The target is the repressor protein of phage PhiH1, or possibly one domain of it. The site is a mostly helical surface that mixes acidic, amide and hydrophobic side chains, and the binder is an antibody Fv. Every structure here is modelled, and every effect on binding comes from a calculation, with no experiment behind it.

The target sequence: MKPADTYILEFMAQTQAKLKPASIALNVPYSPNWVGQRCRELAKRGLLEHDSENGAYTITENGISVAEREIDAGELEDDGDEE

The starting design: VH: EVQLQESGPSLVKPSQTLSLTCSVTGDSIRKGGASWIRKFPGNKLEYMGYIMLSGAAIYHPSLKSRISITRDTSKNQHYLQLSSVTTEDTATYYCANFFLKYWGEGTLVTVSA VL: DIVLTQSPATLSVTPGDSVSLSCRASQSVSNRLHWYQQKSHESPRLLIKYKSPSLSGIPSRFSGSGSGTDFTLSINSVETEDFGMYFCQQSKPVIWTFGGGTKLEIK

Structure prediction before any mutation:
Amino acid sequence: MKPADTYILEFMAQTQAKLKPASIALNVPYSPNWVGQRCRELAKRGLLEHDSENGAYTITENGISVAEREIDAGELEDDGDEE
Amino acid sequence: EVQLQESGPSLVKPSQTLSLTCSVTGDSIRKGGASWIRKFPGNKLEYMGYIMLSGAAIYHPSLKSRISITRDTSKNQHYLQLSSVTTEDTATYYCANFFLKYWGEGTLVTVSA
Amino acid sequence: DIVLTQSPATLSVTPGDSVSLSCRASQSVSNRLHWYQQKSHESPRLLIKYKSPSLSGIPSRFSGSGSGTDFTLSINSVETEDFGMYFCQQSKPVIWTFGGGTKLEIK
């Protein structure tokens, strides 16, 4: 988990909408390019679902559960390798 | 473990702005957003809104014209402002984390002439 | 707004009884329905996140079921500490809402 992932998952869990990385990036303190990279990684982990035809993502039930654990349990990595 | 505590005036006059502070403390630093909820006389709960890690806030549509939720991350505090209050805004106000697992003790605010 | 209707408004039972509390949504919330307990002079306590998994520290006698619009909180063998208010809450966009509550009281 990278720090941006917490921001992305929190926002996607709140909205529960289908959004492109550029739209997500308007709502988190990271570049659209970095958000796009993190969204692809989160989709590989099954935390987001990728709509490849529209280039958009939605949060999965697993993604919501992980967001709850990371935000609630304080189990985030803090090595802080941010871009 | 996370601890939340509301503070602010217990009595507000109609037409004034209700201002509350949520102070967050605990064993570990919170990295999530915060929610504000109120409980009316008669045990009705209303989710008022939420502020995200980014500082963006989402509000209940019925409150959107009167509500402001802000934060000061250096103090670990979240703030609620509700303008133009009426007696119908009399309630116990709670702050909580985003997923509503950790709640403050609540503070009763009475709106009366 | 999604309206959550809880029934009954009050349920009077004897310790040891098994009970079911109903929450109905005005439109589908899929499985995004949660349950809270609130005792006198306390803040709400999250019991069930989504329809099923019990949270750490919540007694196994509490369980949630249902999906879509009809949800149930079950309490198997009610204990004296279980009396109080129970609220359902939905977490679909645009904004989250609570049900009106069910009061569980001793008969």
């Amino acid at each position: 988990m990278k720090p941006a992932d917490t921001y992305i998952l929190e926002f996607m869990a709140q909205t529960q909408a289908k959004l492109k990385p550029a739209s997500i990036a308007l709502n988190v303190p990271y570049s659209p390019n970095w958000v796009g990279q993190r969204c692809r990684e989160l989709a590989k982990r099954g935390l987001l679902e990728h709509d490849s035809e529209n280039g958009a993502y939605t949060i999965t039930e697993n993604g919501i559960s992980v967001a709850e654990r990371e935000i609630d349990a304080g189990e985030l990595e803090d090595d802080g390798d941010e871009e | 473990e996370v601890q939340l505590q509301e503070s602010g005036p217990s009595l507000v006059k109609p037409s004034q702005t209700l201002s509350l502070t949520c102070s967050v403390t605990g064993d570990s630093i919170r990295k999530g957003g915060a929610s504000w909820i109120r409980k009316f006389p008669g045990n009705k709960l209303e989710y008022m809104g939420y502020i995200m890690l980014s500082g963006a806030a989402i509000y209940h549509p019925s409150l959107k014209s009167r509500i402001s939720i802000t934060r000061d991350t250096s103090k670990n505090q979240h703030y609620l402002q509700l303008s133009s209050v009426t007696t119908e805004d009399t309630a116990t106000y709670y702050c909580a984390n985003f997923f509503l697992k950790y709640w403050g003790e609540g503070t009763l605010v009475t709106v009366s002439a | 707004d999604i309206v959550l209707t809880q029934s009954p408004a009050t349920l009077s039972v004897t310790p040891g009884d098994s009970v079911s509390l109903s929450c109905r949504a005005s439109q589908s919330v899929s499985n995004r329905l949660h349950w809270y307990q609130q005792k006198s002079h306390e803040s709400p306590r999250l019991l069930i996140k989504y329809k099923s998994p019990s949270l750490s520290g919540i007694p196994s006698r509490f369980s949630g079921s249902g999906s879509g619009t009809d949800f149930t909180l079950s309490i198997n063998s009610v204990e004296t500490e279980d009396f109080g208010m129970y609220f359902c809450q939905q977490s679909k966009p645009v904004i989250w809402t609570f049900g009106g509550g069910t009061k569980l009281e001793i008969k």

Numbering runs sequentially along each chain, without an antibody numbering scheme. Binder residues are marked heavy or light, and all others belong to the target. Each trial is compared with the reference, the best design so far, which at first is the starting design.

We begin with heavy Y50M, L53D and F99L together. Heavy Tyr50 hydrogen-bonds to Glu10, heavy Leu53 lies against Thr6 and Tyr7 with its backbone bonded to Glu10, and heavy Phe99 rests on Ala13, Ala67 and Glu68. Is predicted binding better, or not? It is worse, and the model cannot place the antibody reliably. Removing a hydroxyl from Glu10, adding an acid nearby and shrinking a hydrophobic contact could each contribute.

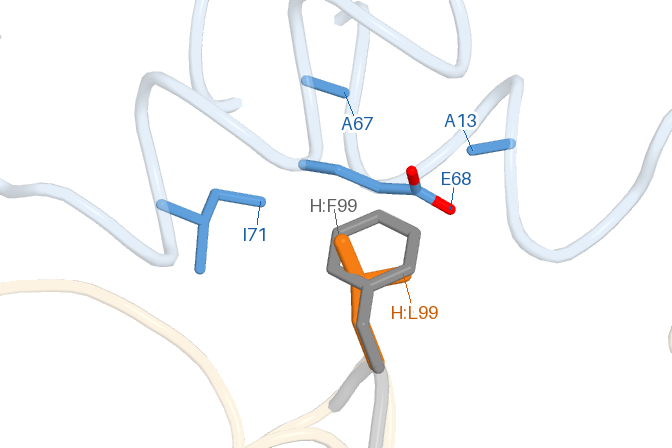
Heavy F99L, laid onto the earlier pose near Ala13, Ala67, Glu68 and Ile71, with the old side chain gray, the new one orange and target residues blue. These views use one predicted model apiece and draw its polar contacts as dashes; the text goes by what most predictions agree on, which may be fewer bonds.

Heavy Ser54 only grazes Tyr7 and Asn27. Is heavy S54K expected to enhance affinity or reduce it? It is expected to reduce it, and no dependable pose emerges. A long, charged side chain may fit poorly beside the target's aromatic ring.

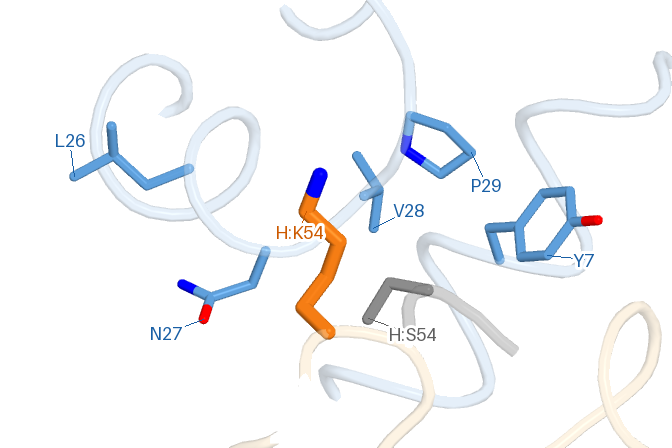
Heavy S54K near Tyr7, Asn27, Val28 and Pro29.

Now take heavy M52Y and F99E with light K92T. Heavy Met52 touches Phe11, heavy Phe99 covers Ala13, Ala67 and Glu68, and light Lys92 has no lasting partner. Does this variant gain or lose affinity? It loses predicted affinity, and its placement is uncertain. A glutamate facing two alanines and another acid is a plausible cause, though the mutations cannot be separated.

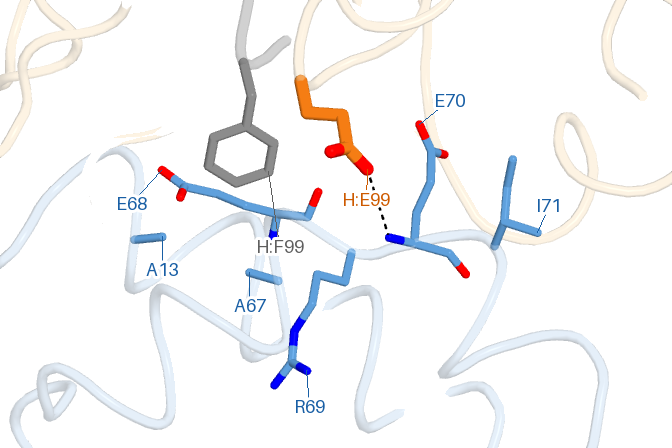
Heavy F99E near Ala13, Ala67, Glu68 and Ile71.

What is the likely effect of heavy Y50R and S54F with light K92T? These replace the tyrosine bonded to Glu10, the serine skimming Tyr7 and Asn27, and the unengaged lysine. The prediction is a loss in binding, with no trustworthy pose. Arginine might pair with Glu10 in principle, but nothing shows that it does, and phenylalanine may crowd its neighbours.

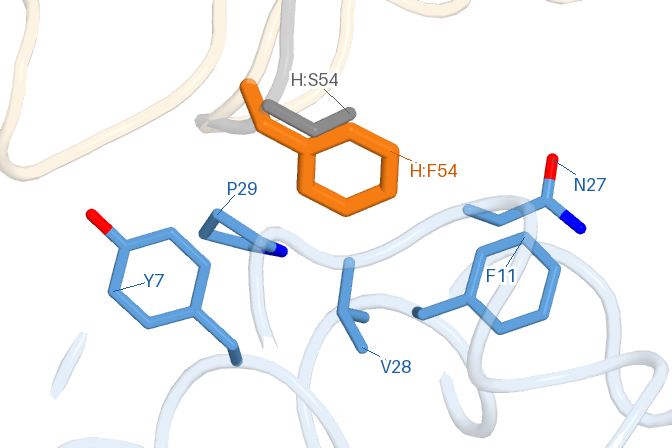
Heavy S54F near Tyr7, Phe11 and Asn27.

Heavy S54R alone replaces the same small residue beside Tyr7 and Asn27. What do you predict for target engagement? It is probably weaker, and the model again fails to settle on a complex. Lysine and arginine now agree, suggesting that this position does not suit long, positive side chains.

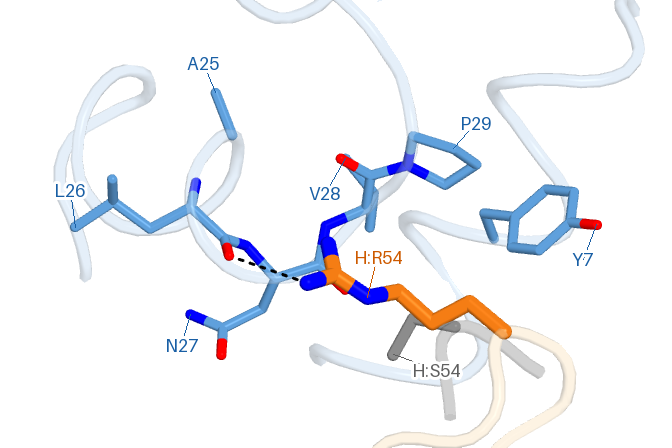
Heavy S54R near Tyr7, Asn27, Val28 and Pro29.

Heavy Arg30 brushes Ile71 and Asp72. Is the heavy R30Y variant a poorer binder than the reference? No, it is predicted to be about equivalent, so the reference stays. The pose shifts and the tyrosine finds no steady partner, so the arginine's faint contact seems to be worth little here.

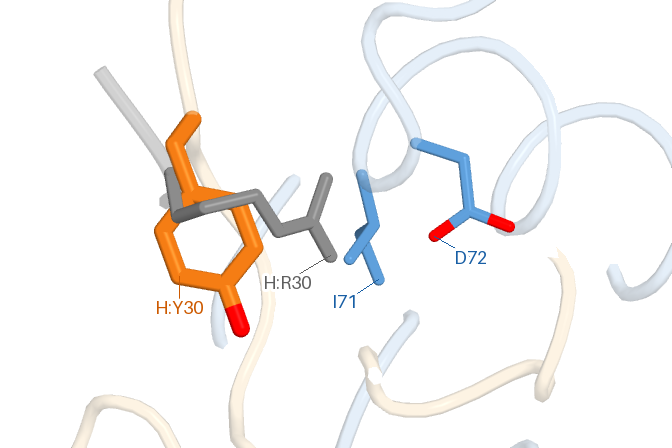
Heavy R30Y near Ile71 and Asp72.

Consider heavy K31Q, N97W and F99S. Heavy Lys31 just reaches Thr6, heavy Asn97 has no regular contact, and heavy Phe99 sits on Ala13, Ala67 and Glu68. Is binding better afterwards, or not? It is computed to be worse, with no reliable arrangement of the complex. Each replacement of heavy Phe99 has accompanied a loss, which hints that the ring matters, although it has always changed in company.

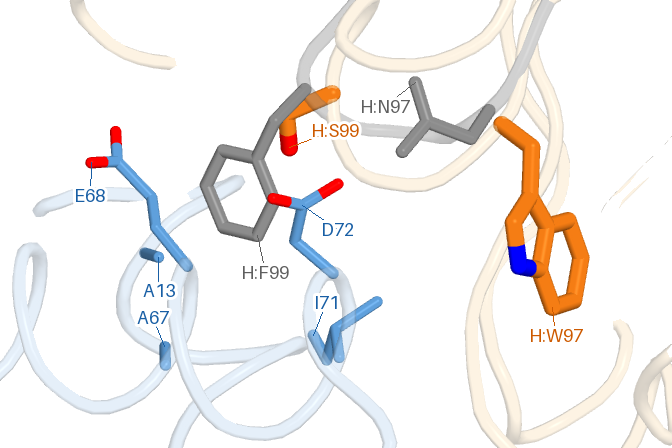
Heavy F99S and N97W, laid onto the earlier pose near Ala13, Ala67, Glu68, Ile71 and Asp72.

Heavy R30S and K31S with light P93S put serines in place of the faint contacts with Ile71, Asp72 and Thr6, and of a proline resting on Thr15 and Gln16. Should this enhance affinity or reduce it? The expectation is a reduction, and the pose is unresolved. Losing two positive charges near an acidic surface may matter, as may losing the proline's packing.

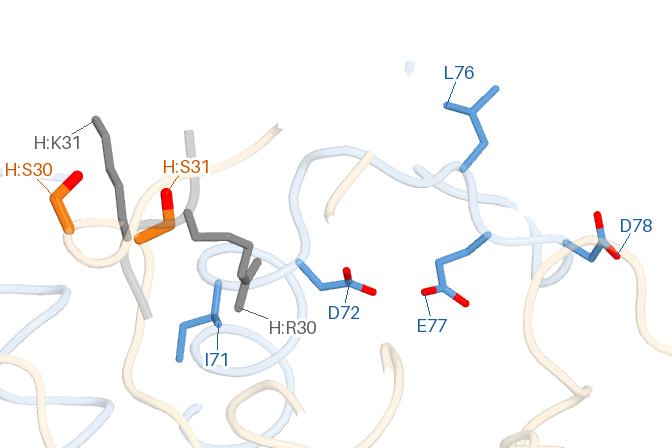
Heavy K31S and R30S near Ile71, Asp72, Glu77 and Asp78.

Suppose we try heavy R30S and light P93S again, this time with heavy K101R, whose lysine makes no steady contact. Does the variant gain or lose affinity? Neither; predicted affinity is about unchanged. The pose moves, neither serine engages, heavy Arg101 grazes Asp72, and heavy Asn97 gains a hydrogen bond to that same acid. Compared with the previous trial, either keeping heavy Lys31 or adding the arginine apparently helps.

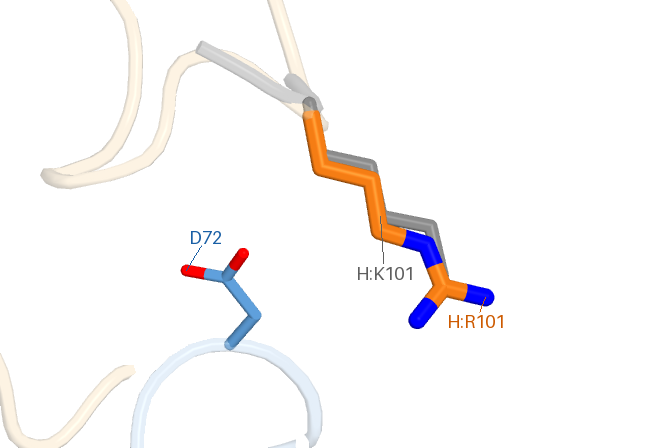
Heavy K101R near Asp72.

Heavy Met52 leans on Phe11. What is the likely effect of heavy M52F? A gain in binding is predicted, and this becomes the reference. The phenylalanine packs against Glu10 and Gln14 as well as Phe11, so a broad, flat ring probably covers this helix better than methionine does. As the pose shifts, heavy Lys31 reaches Gly74, heavy Phe98 meets Ile71 and light Trp96 meets Gln14, while heavy Phe99 leaves Ala13.

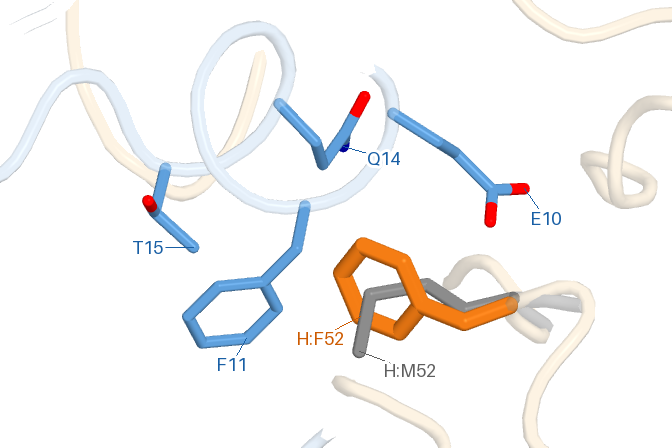
Heavy M52F near Glu10, Phe11, Gln14 and Thr15.

Next come heavy F98S and light K51A and K92A. Heavy Phe98 packs against Glu10, Ala13, Gln14 and Ile71, light Lys51 has no stable partner, and light Lys92 skims Gln16. What happens to engagement? It is predicted to be stronger, and all three mutations enter the reference.

The pose adjusts, and heavy Ser98 makes backbone hydrogen bonds with Gln14 and Asp72. Heavy Phe99 regains Ala13, reaches Ile71 and bonds through its backbone to Asp72, while heavy Lys31 leaves Gly74. The alanines add no contacts. A smaller residue may let the heavy CDR3 loop settle closer, but this trial does not isolate that effect.

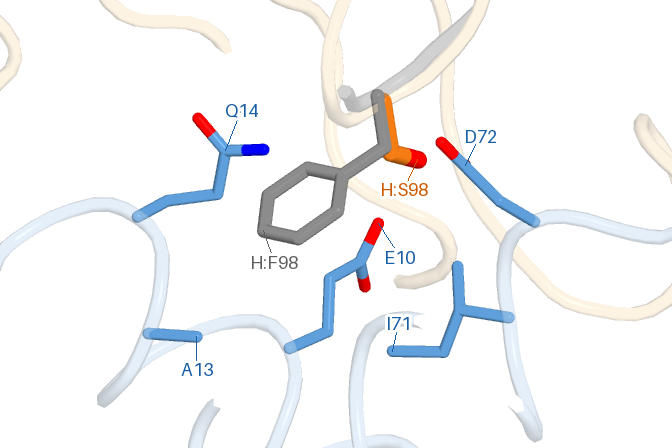
Heavy F98S near Glu10, Ala13, Gln14, Ile71 and Asp72.

Heavy Leu53 now touches Tyr7, its backbone still bonded to Glu10. Is the heavy L53W variant a poorer binder? Yes, by prediction it is. Tryptophan keeps both contacts and adds a hydrogen bond to Tyr7, but heavy Ser98 and Phe99 lose their backbone bonds to Asp72. A local gain seems to be outweighed by a cost in another loop.

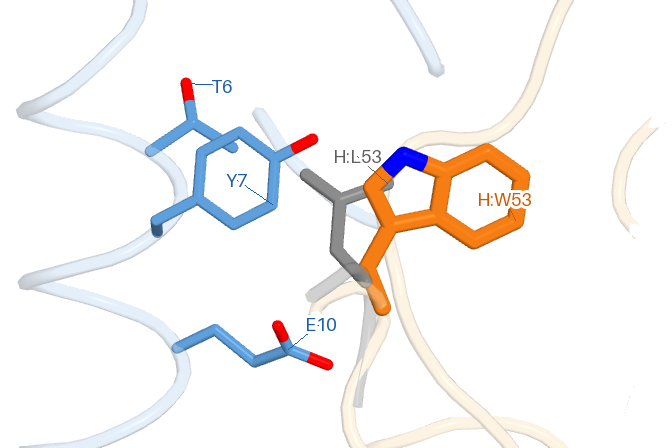
Heavy L53W near Thr6, Tyr7 and Glu10.

Take heavy S98N with light S56M and W96L. Heavy Ser98 bonds to Gln14 and Asp72, light Ser56 grazes Leu76, and light Trp96 lies against Gln14. Is binding better, or not? It is predicted to be far worse, and no convincing pose remains. Two of the mutations alter residues that hold Gln14, which may explain the size of the loss.

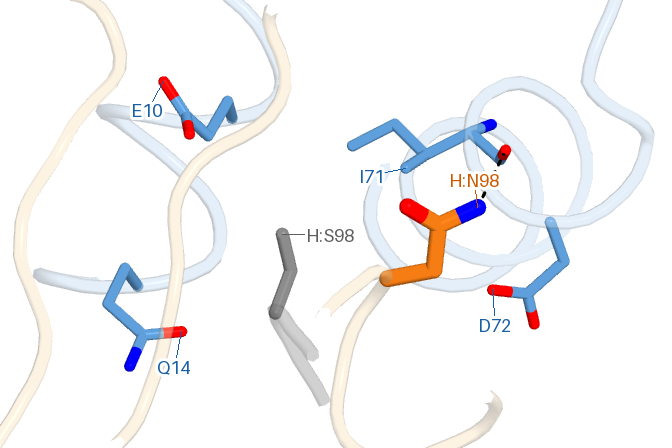
Heavy S98N near Glu10, Gln14, Ile71 and Asp72.

Are heavy G33S, S54A and K101R together expected to enhance or reduce affinity? Heavy Gly33 has a backbone bond to Glu10, heavy Ser54 now touches Tyr7 and bonds to the Asn27 backbone, and heavy Lys101 brushes Asp72, Gly74 and Glu75. They are expected to enhance it, and all three are carried forward. Heavy Ser33 only skims Glu10 and Ile71, heavy Ala54 keeps Tyr7, heavy Arg101 stays loosely near Asp72, and heavy Arg30 gains packing on Ile71. With hydrogen bonds lost, the contacts do not readily explain the improvement.

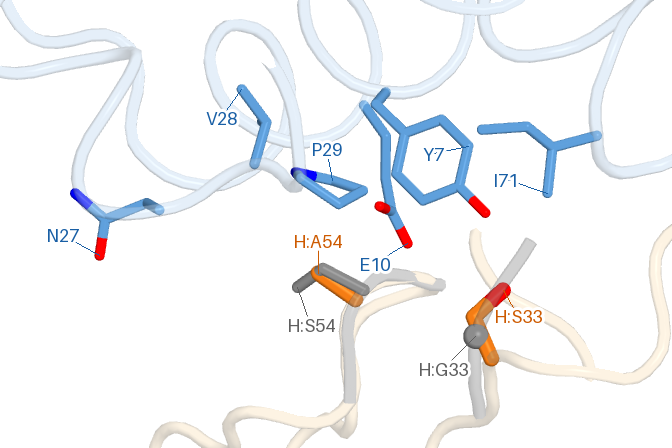
Heavy S54A and G33S near Tyr7, Glu10, Asn27 and Ile71.

Heavy S98R replaces the serine whose backbone bonds to Gln14 and Asp72. Does the variant gain or lose affinity? It loses a great deal of predicted affinity. The arginine still bonds to both and packs on Gln14 and Ile71, and heavy Asn97 and Arg101 gain bonds to Asp72. Heavy Tyr50, however, loses its hold on Glu10, perhaps because the extra bulk disturbs the fit.

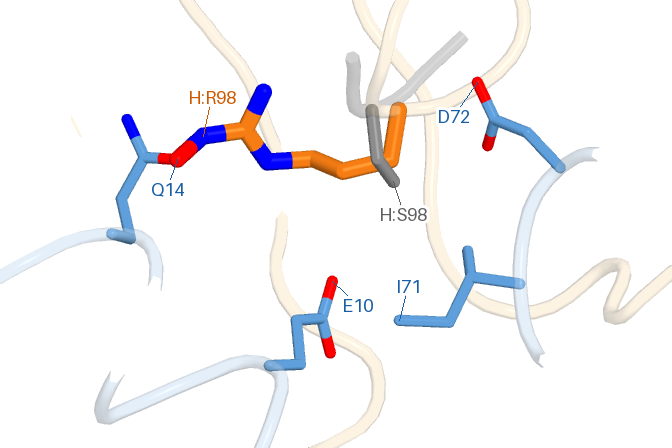
Heavy S98R near Glu10, Gln14, Ile71 and Asp72.

What is the likely effect of heavy S33A, Y50H and S98N? Heavy Ser33 skims Glu10 and Ile71, heavy Tyr50 bonds to Glu10 and packs on it and Gln14, and heavy Ser98 bridges Gln14 and Asp72. A large loss is predicted, with the antibody's position left in doubt. Histidine may be too short to reach Glu10, and asparagine may crowd the loop, but neither is tested alone.

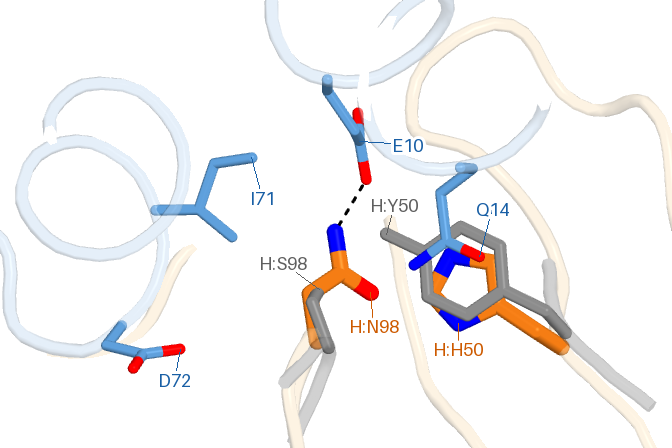
Heavy S98N and Y50H near Glu10, Gln14, Ile71 and Asp72.

Heavy S98Y puts a ring where the serine bridges Gln14 and Asp72. What do you predict for engagement? It is probably much weaker. The tyrosine bonds to Gln14 and packs on Ala13, Gln14 and Ile71, while heavy Ile58 and light Lys49 gain packing on Gln14 and Glu68 respectively. Yet this position's bond to Asp72 disappears, and heavy Phe99 leaves Ala13. As with arginine, added contacts apparently cannot make up for bulk here.

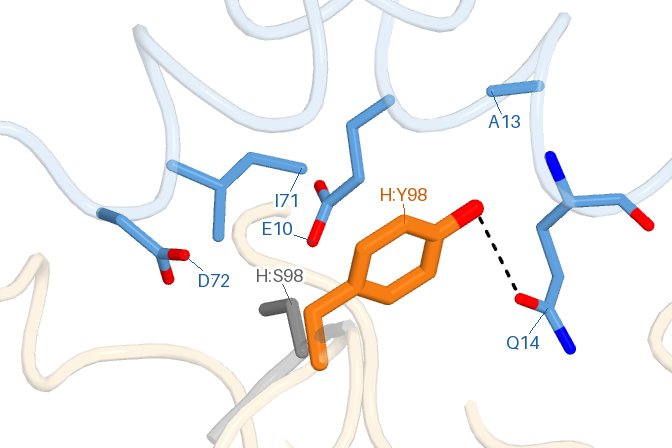
Heavy S98Y near Glu10, Ala13, Gln14, Ile71 and Asp72.

Light Val94 makes only glancing contact with Thr15. Is the light V94Q variant a poorer binder than the reference? No, it is predicted to be a better one, and the mutation is kept. The glutamine packs on Gln14 and hydrogen-bonds to it through both side chain and backbone. An amide can donate and accept hydrogen bonds, which probably suits the target's glutamine better than valine's hydrocarbon does.

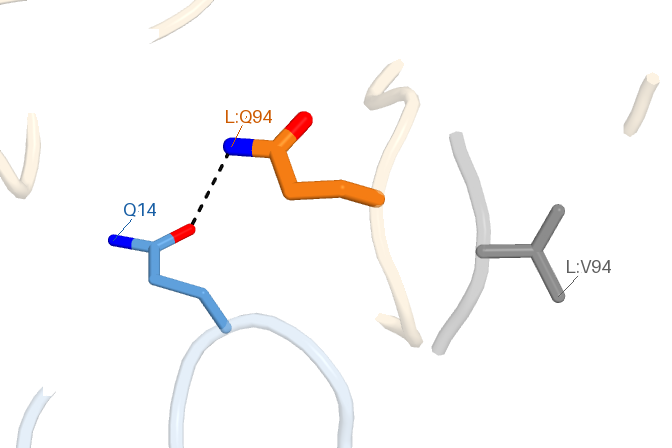
Light V94Q near Gln14.

That variant is the best design overall, with a confidently modelled interface and predicted binding far better than at the start. It carries heavy G33S, M52F, S54A, F98S and K101R, and light K51A, K92A and V94Q.

Its sequence: VH: EVQLQESGPSLVKPSQTLSLTCSVTGDSIRKGSASWIRKFPGNKLEYMGYIFLAGAAIYHPSLKSRISITRDTSKNQHYLQLSSVTTEDTATYYCANSFLRYWGEGTLVTVSA VL: DIVLTQSPATLSVTPGDSVSLSCRASQSVSNRLHWYQQKSHESPRLLIKYASPSLSGIPSRFSGSGSGTDFTLSINSVETEDFGMYFCQQSAPQIWTFGGGTKLEIK

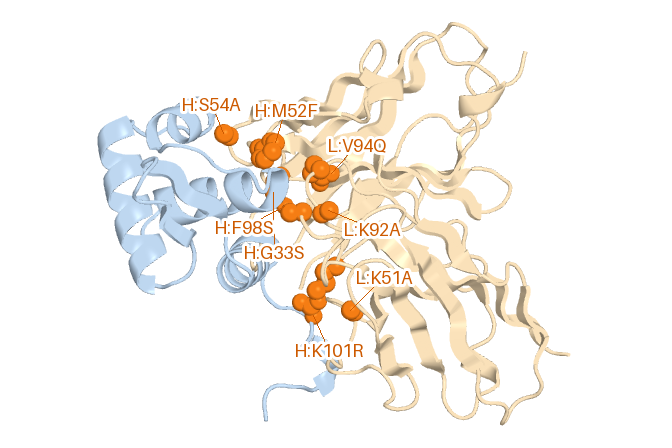
The whole final complex, with the target pale blue, the binder pale orange and the side chains that differ from the start as orange spheres.

So what does this target want? The predictions favor enclosing Glu10, Phe11 and Gln14 with aromatic rings and hydrogen-bond partners: tyrosine at heavy 50, phenylalanine at heavy 52, glutamine at light 94 and tryptophan at light 96. The best support is for heavy Phe52 and light Gln94, each introduced alone. Beside Tyr7, they favor leucine at heavy 53 and a small residue at heavy 54.

In heavy CDR3, they favor a small serine at 98, with phenylalanine at 99 covering Ala13, Ala67, Glu68 and Ile71 and bonding through its backbone to Asp72. Around this core, the model has heavy Asn97 bonded to Asp72, light Lys49 and Tyr50 holding Glu68, and light Arg32 holding Gln16.

The predictions argue against long, positive side chains at heavy 54, tryptophan at heavy 53 and bulk at heavy 98. More tentatively, they discourage replacing heavy Tyr50 or Phe99. Above all, they disfavor new contacts that come at the expense of existing bonds to Glu10 or Asp72.